Target, a helix-turn-helix DNA-binding domain protein: MITENQAKALASLLHEIRPKWSIPAMLKLLEKNHTHPAPFHDITVAAVTAARDPKVETPGAIFIDQRFWPAETKTYLPKPPPCADHIGESATNCRSCWADVKTGLRPVEAIGKHHQPESEDDNEPPASP

Starting design, a 63-residue minibinder: SLKEIRELISLLTIATRLNIKRTRLAMGGSAKNAEIAANLGEIIVALTDMLIREIERYIAENN

Predicted starting complex, target first:
Amino acid sequence: MITENQAKALASLLHEIRPKWSIPAMLKLLEKNHTHPAPFHDITVAAVTAARDPKVETPGAIFIDQRFWPAETKTYLPKPPPCADHIGESATNCRSCWADVKTGLRPVEAIGKHHQPESEDDNEPPASP
Amino acid sequence: SLKEIRELISLLTIATRLNIKRTRLAMGGSAKNAEIAANLGEIIVALTDMLIREIERYIAENN
């Protein structure tokens, strides 16, 4: 979410980058989207990315087109509960659970849930980093 | 390419100009100016993050 003063600062910057994007229009857009769950840092990144792309003609694209949003900003949207077995992983995208599935130690239905497999250290290394 | 380097310099120039404004507002001493300076600081951090990512992309393209 962003404040009115943050919106004023960002609107002025966007107009400097894209003179055709008027400050009043930017303020209205940002006010309309002031409850967006992303923090000001990530809204700024998306807005400036769109403004610097000459193929983007209208500023409304900032909040419509997710291509301007780095993949990690999607973690600020409603996120799944944490994995029951692996600290720091999400229940729907737990890399440790997926490694276990690949090695046959965990059924796919148990991803993100508590599972008591045998105490196996049968690691299959992930693909290259 | 020279076009990509000019884009990086443009982003850096914007961030530098904002930081000069932030510093002047912070030196002014009012609570309102301090809030404006803090908001500019957050924008500058975002621009710096973008700059780093653009530089990393440029290096990957040209190595």

The site is a helical surface of the target, with a largely nonpolar center (A9, L10, L13, I17, F40, T44, V45, V48) bordered by N5, Q6, K8, S12, E16, H41, T49 and R52. The binder covers it with two helices. All structures and outcomes described here are computational predictions, and none has been measured.

Each variant is made from, and compared with, the best design so far, called the baseline. The first is E35Q/N39Y, in binder helix 2, where E35 hydrogen-bonds to target N5 and N39 rests against target Q6. The modelled interaction gets weaker. No reliable binding pose emerges, and the effect of the lost charge cannot be separated from that of the bulky ring.

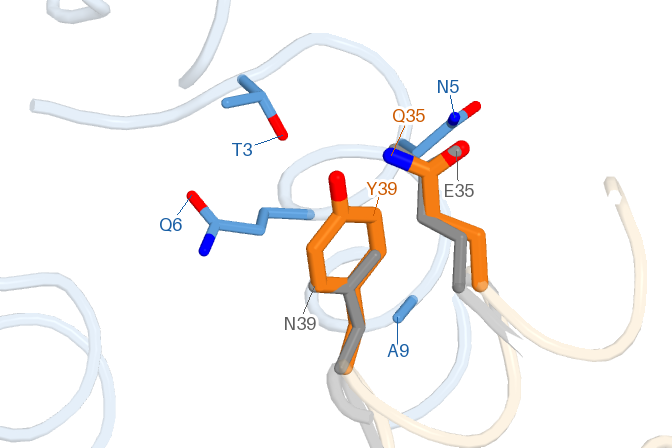
E35Q/N39Y near target N5 and Q6, with old side chains gray, new ones orange and target residues blue. Throughout, dashed lines are the polar contacts of just the one model drawn; the text goes by what most predictions agree on, which may be fewer bonds.

L11I alters a helix 1 leucine that lies against target R52. This replacement is expected to hurt. The binder can no longer be placed with confidence, suggesting that side-chain shape matters here, at least in this baseline.

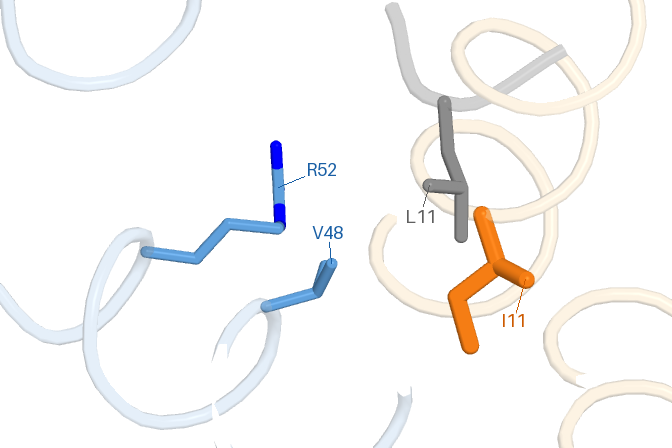
L11I beside target V48 and R52.

D49P replaces a helix 2 aspartate in contact with target H41. Predicted affinity falls sharply, and the pose becomes uncertain. Proline lacks the backbone amide hydrogen that a helix needs, so it probably distorts helix 2.

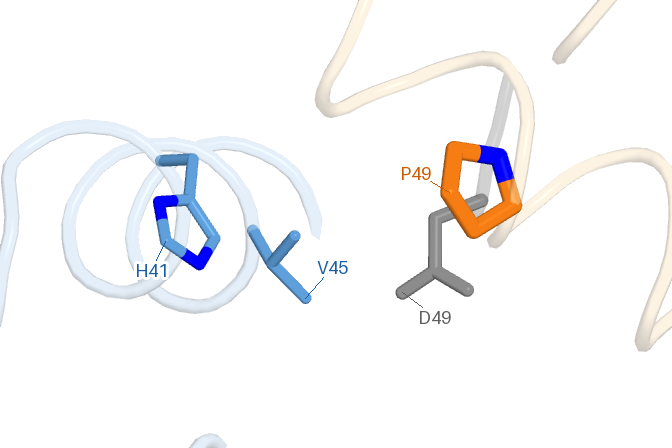
D49P with target H41 and V45.

V45I enlarges a binder valine in helix 2 that only grazes target H41. The modelled interaction is essentially unchanged. Isoleucine makes the same marginal contact, so the extra carbon apparently adds little.

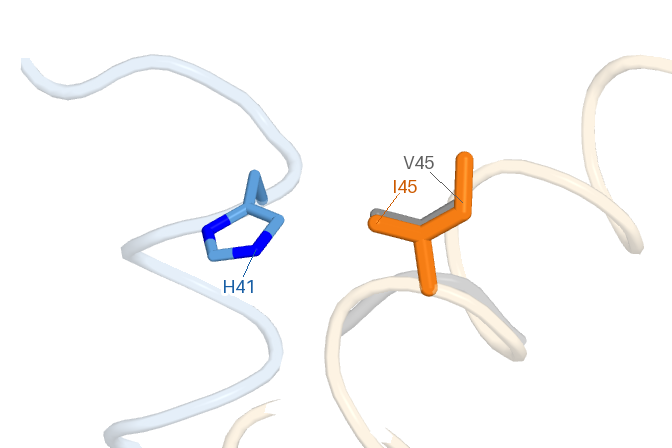
Binder V45I next to target H41.

In helix 1, R17Y exchanges an arginine that forms a salt bridge with target E16. The variant underperforms badly in silico and has no dependable pose. Tyrosine cannot supply a positive charge, making the lost pairing a likely cause.

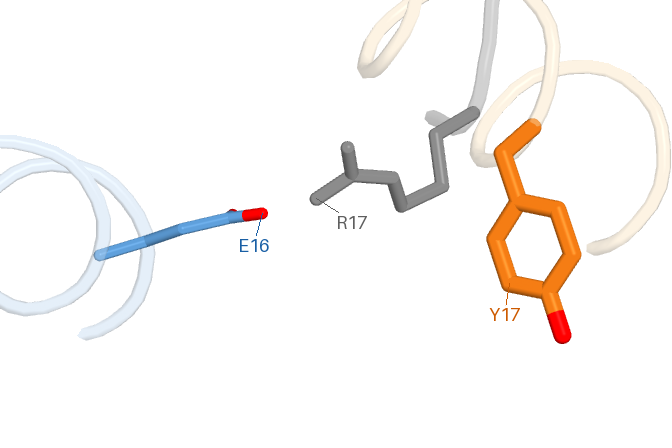
R17Y overlaid on the baseline pose, near target E16.

E35Q/L40A changes two helix 2 residues, the glutamate bonded to target N5 and a leucine at the edge of target A9. The pair is expected to reduce affinity greatly, and the binding geometry is unresolved. Alanine may remove supporting bulk, but neither replacement is tested alone.

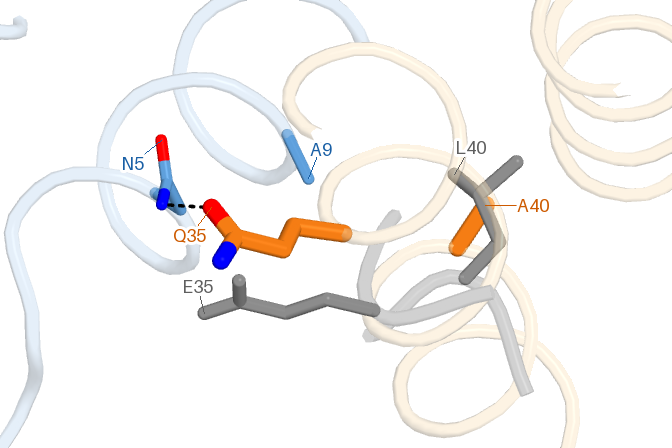
E35Q/L40A with target N5 and A9.

L47E acts on a helix 2 leucine seated against target L13 and V48. The modelled interaction becomes far weaker, with no trustworthy pose. A carboxylate here would probably have to shed water among nonpolar groups that offer nothing in return.

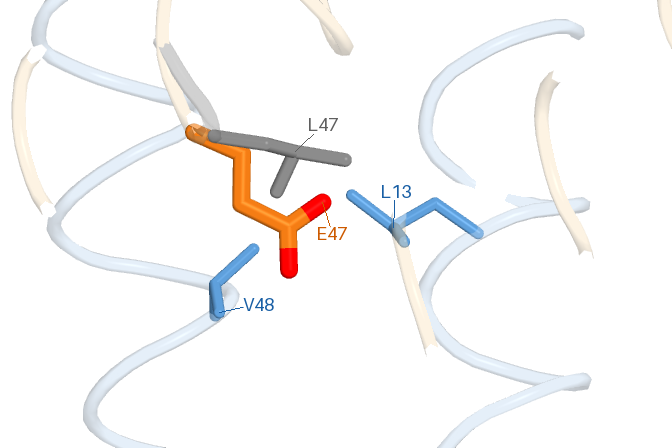
L47E facing target L13 and V48.

I43V shortens the helix 2 residue that meets target A9, F40 and T44. The variant performs about as well as the baseline in silico and is not retained. Valine keeps those partners and adds target L13, while binder L11, I14 and N39 gain contacts with target I17, E16 and N5, respectively. A smaller nonpolar residue seems tolerated, but added contacts do not guarantee an advantage.

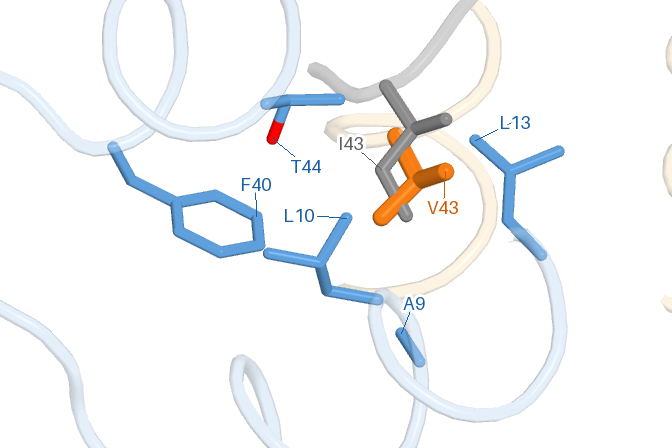
I43V among target A9, L10, L13, F40 and T44.

I14K puts lysine in place of a helix 1 isoleucine that touches target I17. It is expected to enhance affinity and becomes the baseline. The lysine only brushes target L13 and E16. Elsewhere, binder L8, L11 and L18 gain contacts with target R52, I17 and S12, respectively, while binder M50 leaves target T49 and binder E54 loses its salt bridge to target R52. The benefit may come from this resettling, or from a positive charge near target E16.

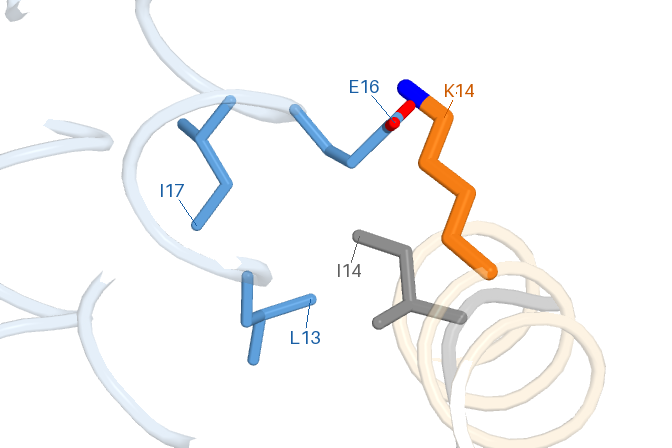
I14K with target L13, E16 and I17.

K32E reverses the charge of a helix 2 lysine lying close to target K8. The modelled interaction gets stronger, and the replacement is carried forward with I14K. Binder E32 forms a salt bridge with target K8, most likely turning a repulsion into an attraction.

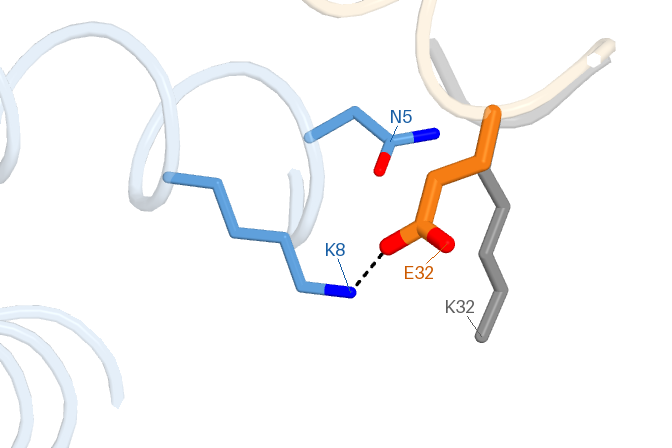
K32E near target N5 and K8.

I43K replaces the binder isoleucine now surrounded by target A9, L10, F40 and T44. It is expected to hurt severely, and no clear pose is found. Given the earlier tolerance of valine, burial of a charge in this largely nonpolar pocket is the probable problem.

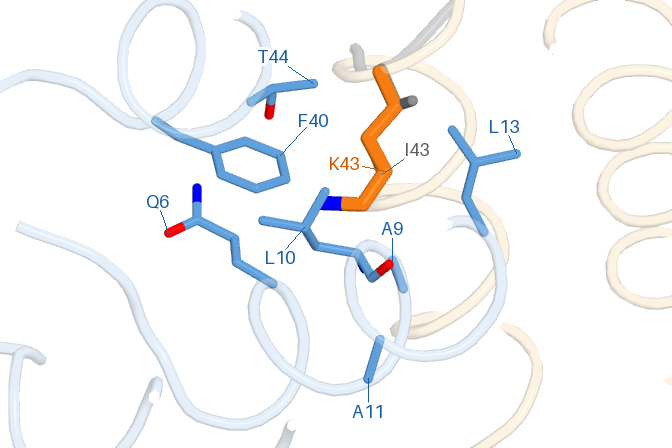
I43K overlaid on the baseline pose, amid target A9, L10, F40 and T44.

K14M/L40V alters the binder lysine that skims target L13 and E16, along with the leucine now resting on target A9. In silico, this variant falls far below the baseline. Yet M14 lies against target L13 and E16, and V40 still meets target A9, so the contacts do not explain the drop. Loss of the positive charge or valine's poorer fit in a helix could contribute.

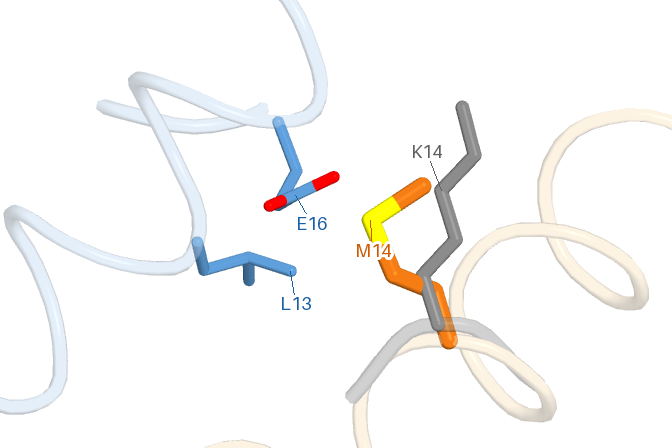
K14M beside target L13 and E16.

L40F places an aromatic ring at the binder position facing target A9. Affinity is expected to decrease. The ring keeps that contact and reaches target S12, but binder L18 loses its own contact with S12, suggesting that the larger side chain crowds a neighbor.

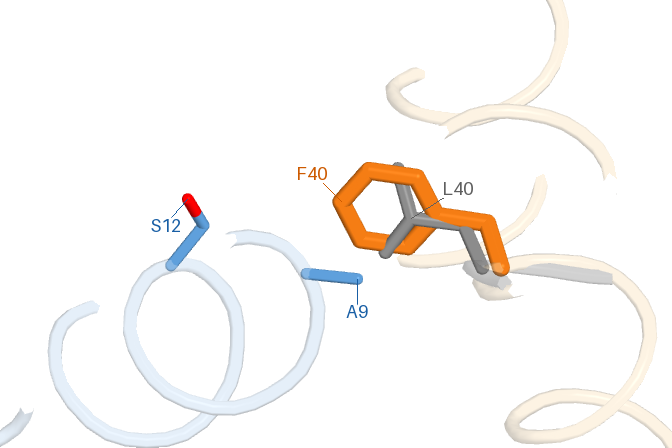
Binder L40F with target A9 and S12.

N39A trims the helix 2 asparagine lying against target Q6. This variant outperforms the baseline in silico and takes its place. Alanine still touches Q6, and binder E42 regains the hydrogen bond to Q6 that it had in the starting design. A small, helix-favoring residue may leave room for that bond, which would also fit the result for the pair containing N39Y.

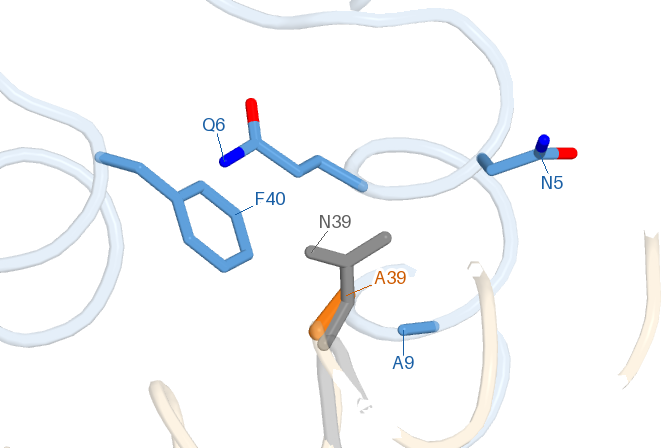
N39A near target N5, Q6, A9 and F40.

M50V exchanges a helix 2 methionine that spans target V45 and V48. The modelled interaction weakens. Valine retains only the contact with target V45 and is presumably too short to cover both.

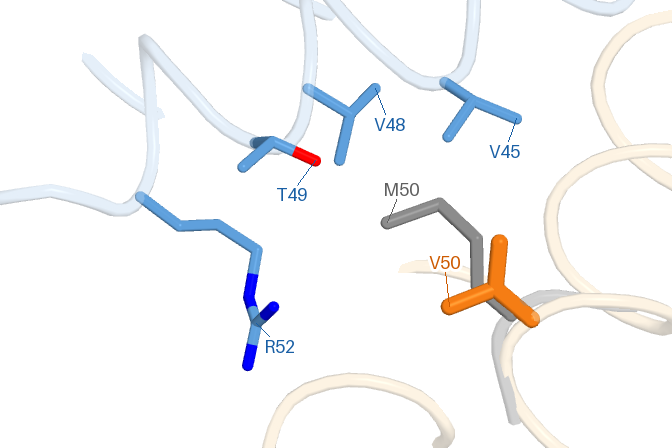
M50V opposite target V45, V48, T49 and R52.

V45Y returns to the binder valine on the fringe of target H41. Predicted affinity stays about level, and the baseline stands. Tyrosine makes fuller contact with H41, but as with isoleucine, added bulk at this peripheral position seems to count for little.

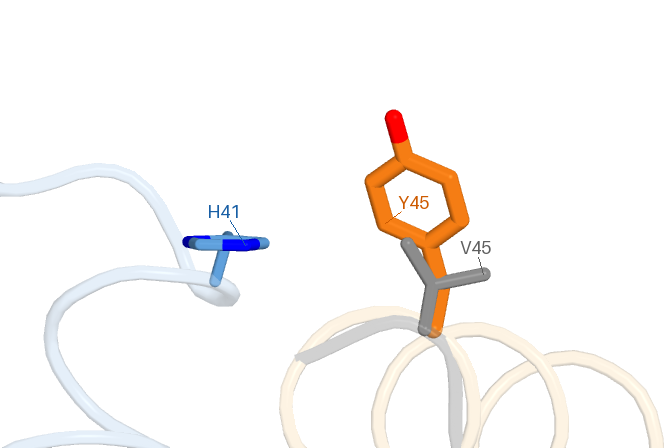
Binder V45Y alongside target H41.

E4D/L11I changes two helix 1 residues: E4, which scarcely reaches target R52, and L11, which contacts target I17 and R52. Together they are expected to help, and both enter the baseline. D4 forms a salt bridge with R52, and I11 adds target L13 and V48 to the leucine's partners. Binder E7, K14 and A15 also settle against target R52, E16 and L13, respectively. Since L11I alone underperforms in the starting design, the gain may come from D4, or isoleucine may suit only the altered surroundings.

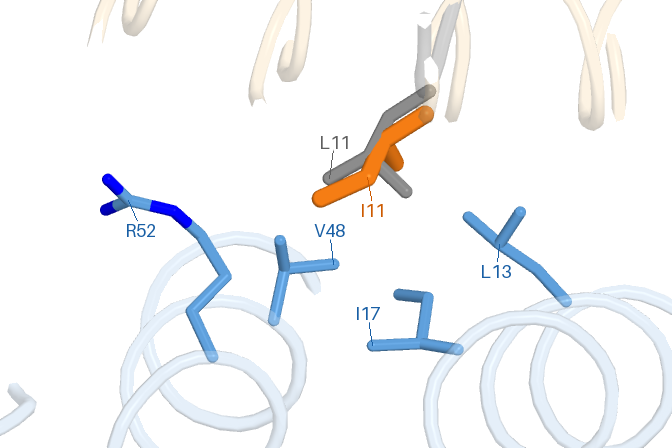
L11I among target L13, I17, V48 and R52.

E32Q neutralizes the binder glutamate paired with target K8. The modelled interaction holds roughly steady, and E32 is kept. Glutamine trades the salt bridge for a hydrogen bond to target N5. The earlier gain from K32E may therefore owe more to removing the lysine than to the salt bridge itself.

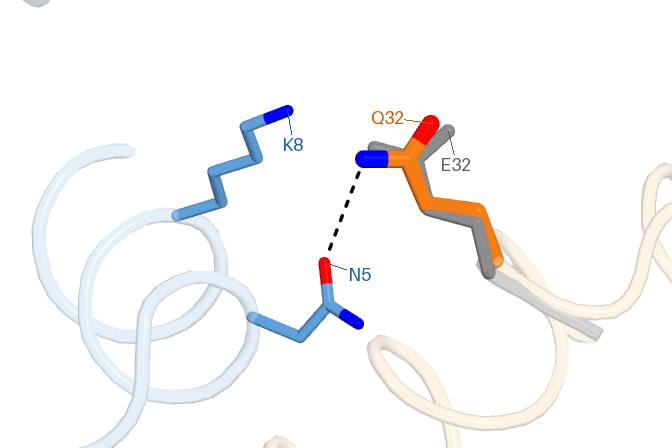
E32Q with target N5 and K8.

The best design overall carries E4D/L11I/I14K/K32E/N39A, has a confidently predicted interface and far outperforms the starting design in silico.

Final sequence: SLKDIRELISILTKATRLNIKRTRLAMGGSAENAEIAAALGEIIVALTDMLIREIERYIAENN

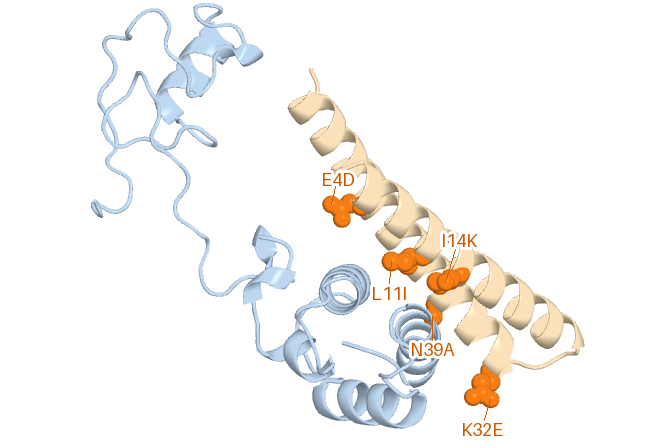
The final complex, with the target pale blue, the binder pale orange and side chains that differ from the start as orange spheres.

For this target, the predictions favor a nonpolar stripe along binder helix 2. Position 43 takes isoleucine or valine against target A9, F40 and T44, leucine at 47 covers target V48, and methionine at 50 reaches both target V45 and V48. Leucine is preferred at binder position 40, and alanine at 39 appears to let E42 bond to target Q6. Binder position 45 accepts larger residues without predicted benefit. From helix 1, I11 and L18 cover target L13, although isoleucine at 11 is supported only alongside D4 and the other retained replacements.

Around this center, the predictions favor compatible charges: acidic residues at binder positions 4 and 7 for target R52, lysine at 14 near target E16, and glutamate or glutamine rather than lysine at 32, near target K8. Arginine at binder position 17 is strongly preferred to tyrosine in the starting design, though its salt bridge is not among the final contacts. The modelled results argue against giving the binder a charge at 43 or 47, proline at 49, a bulky ring at 40 or a short side chain at 50.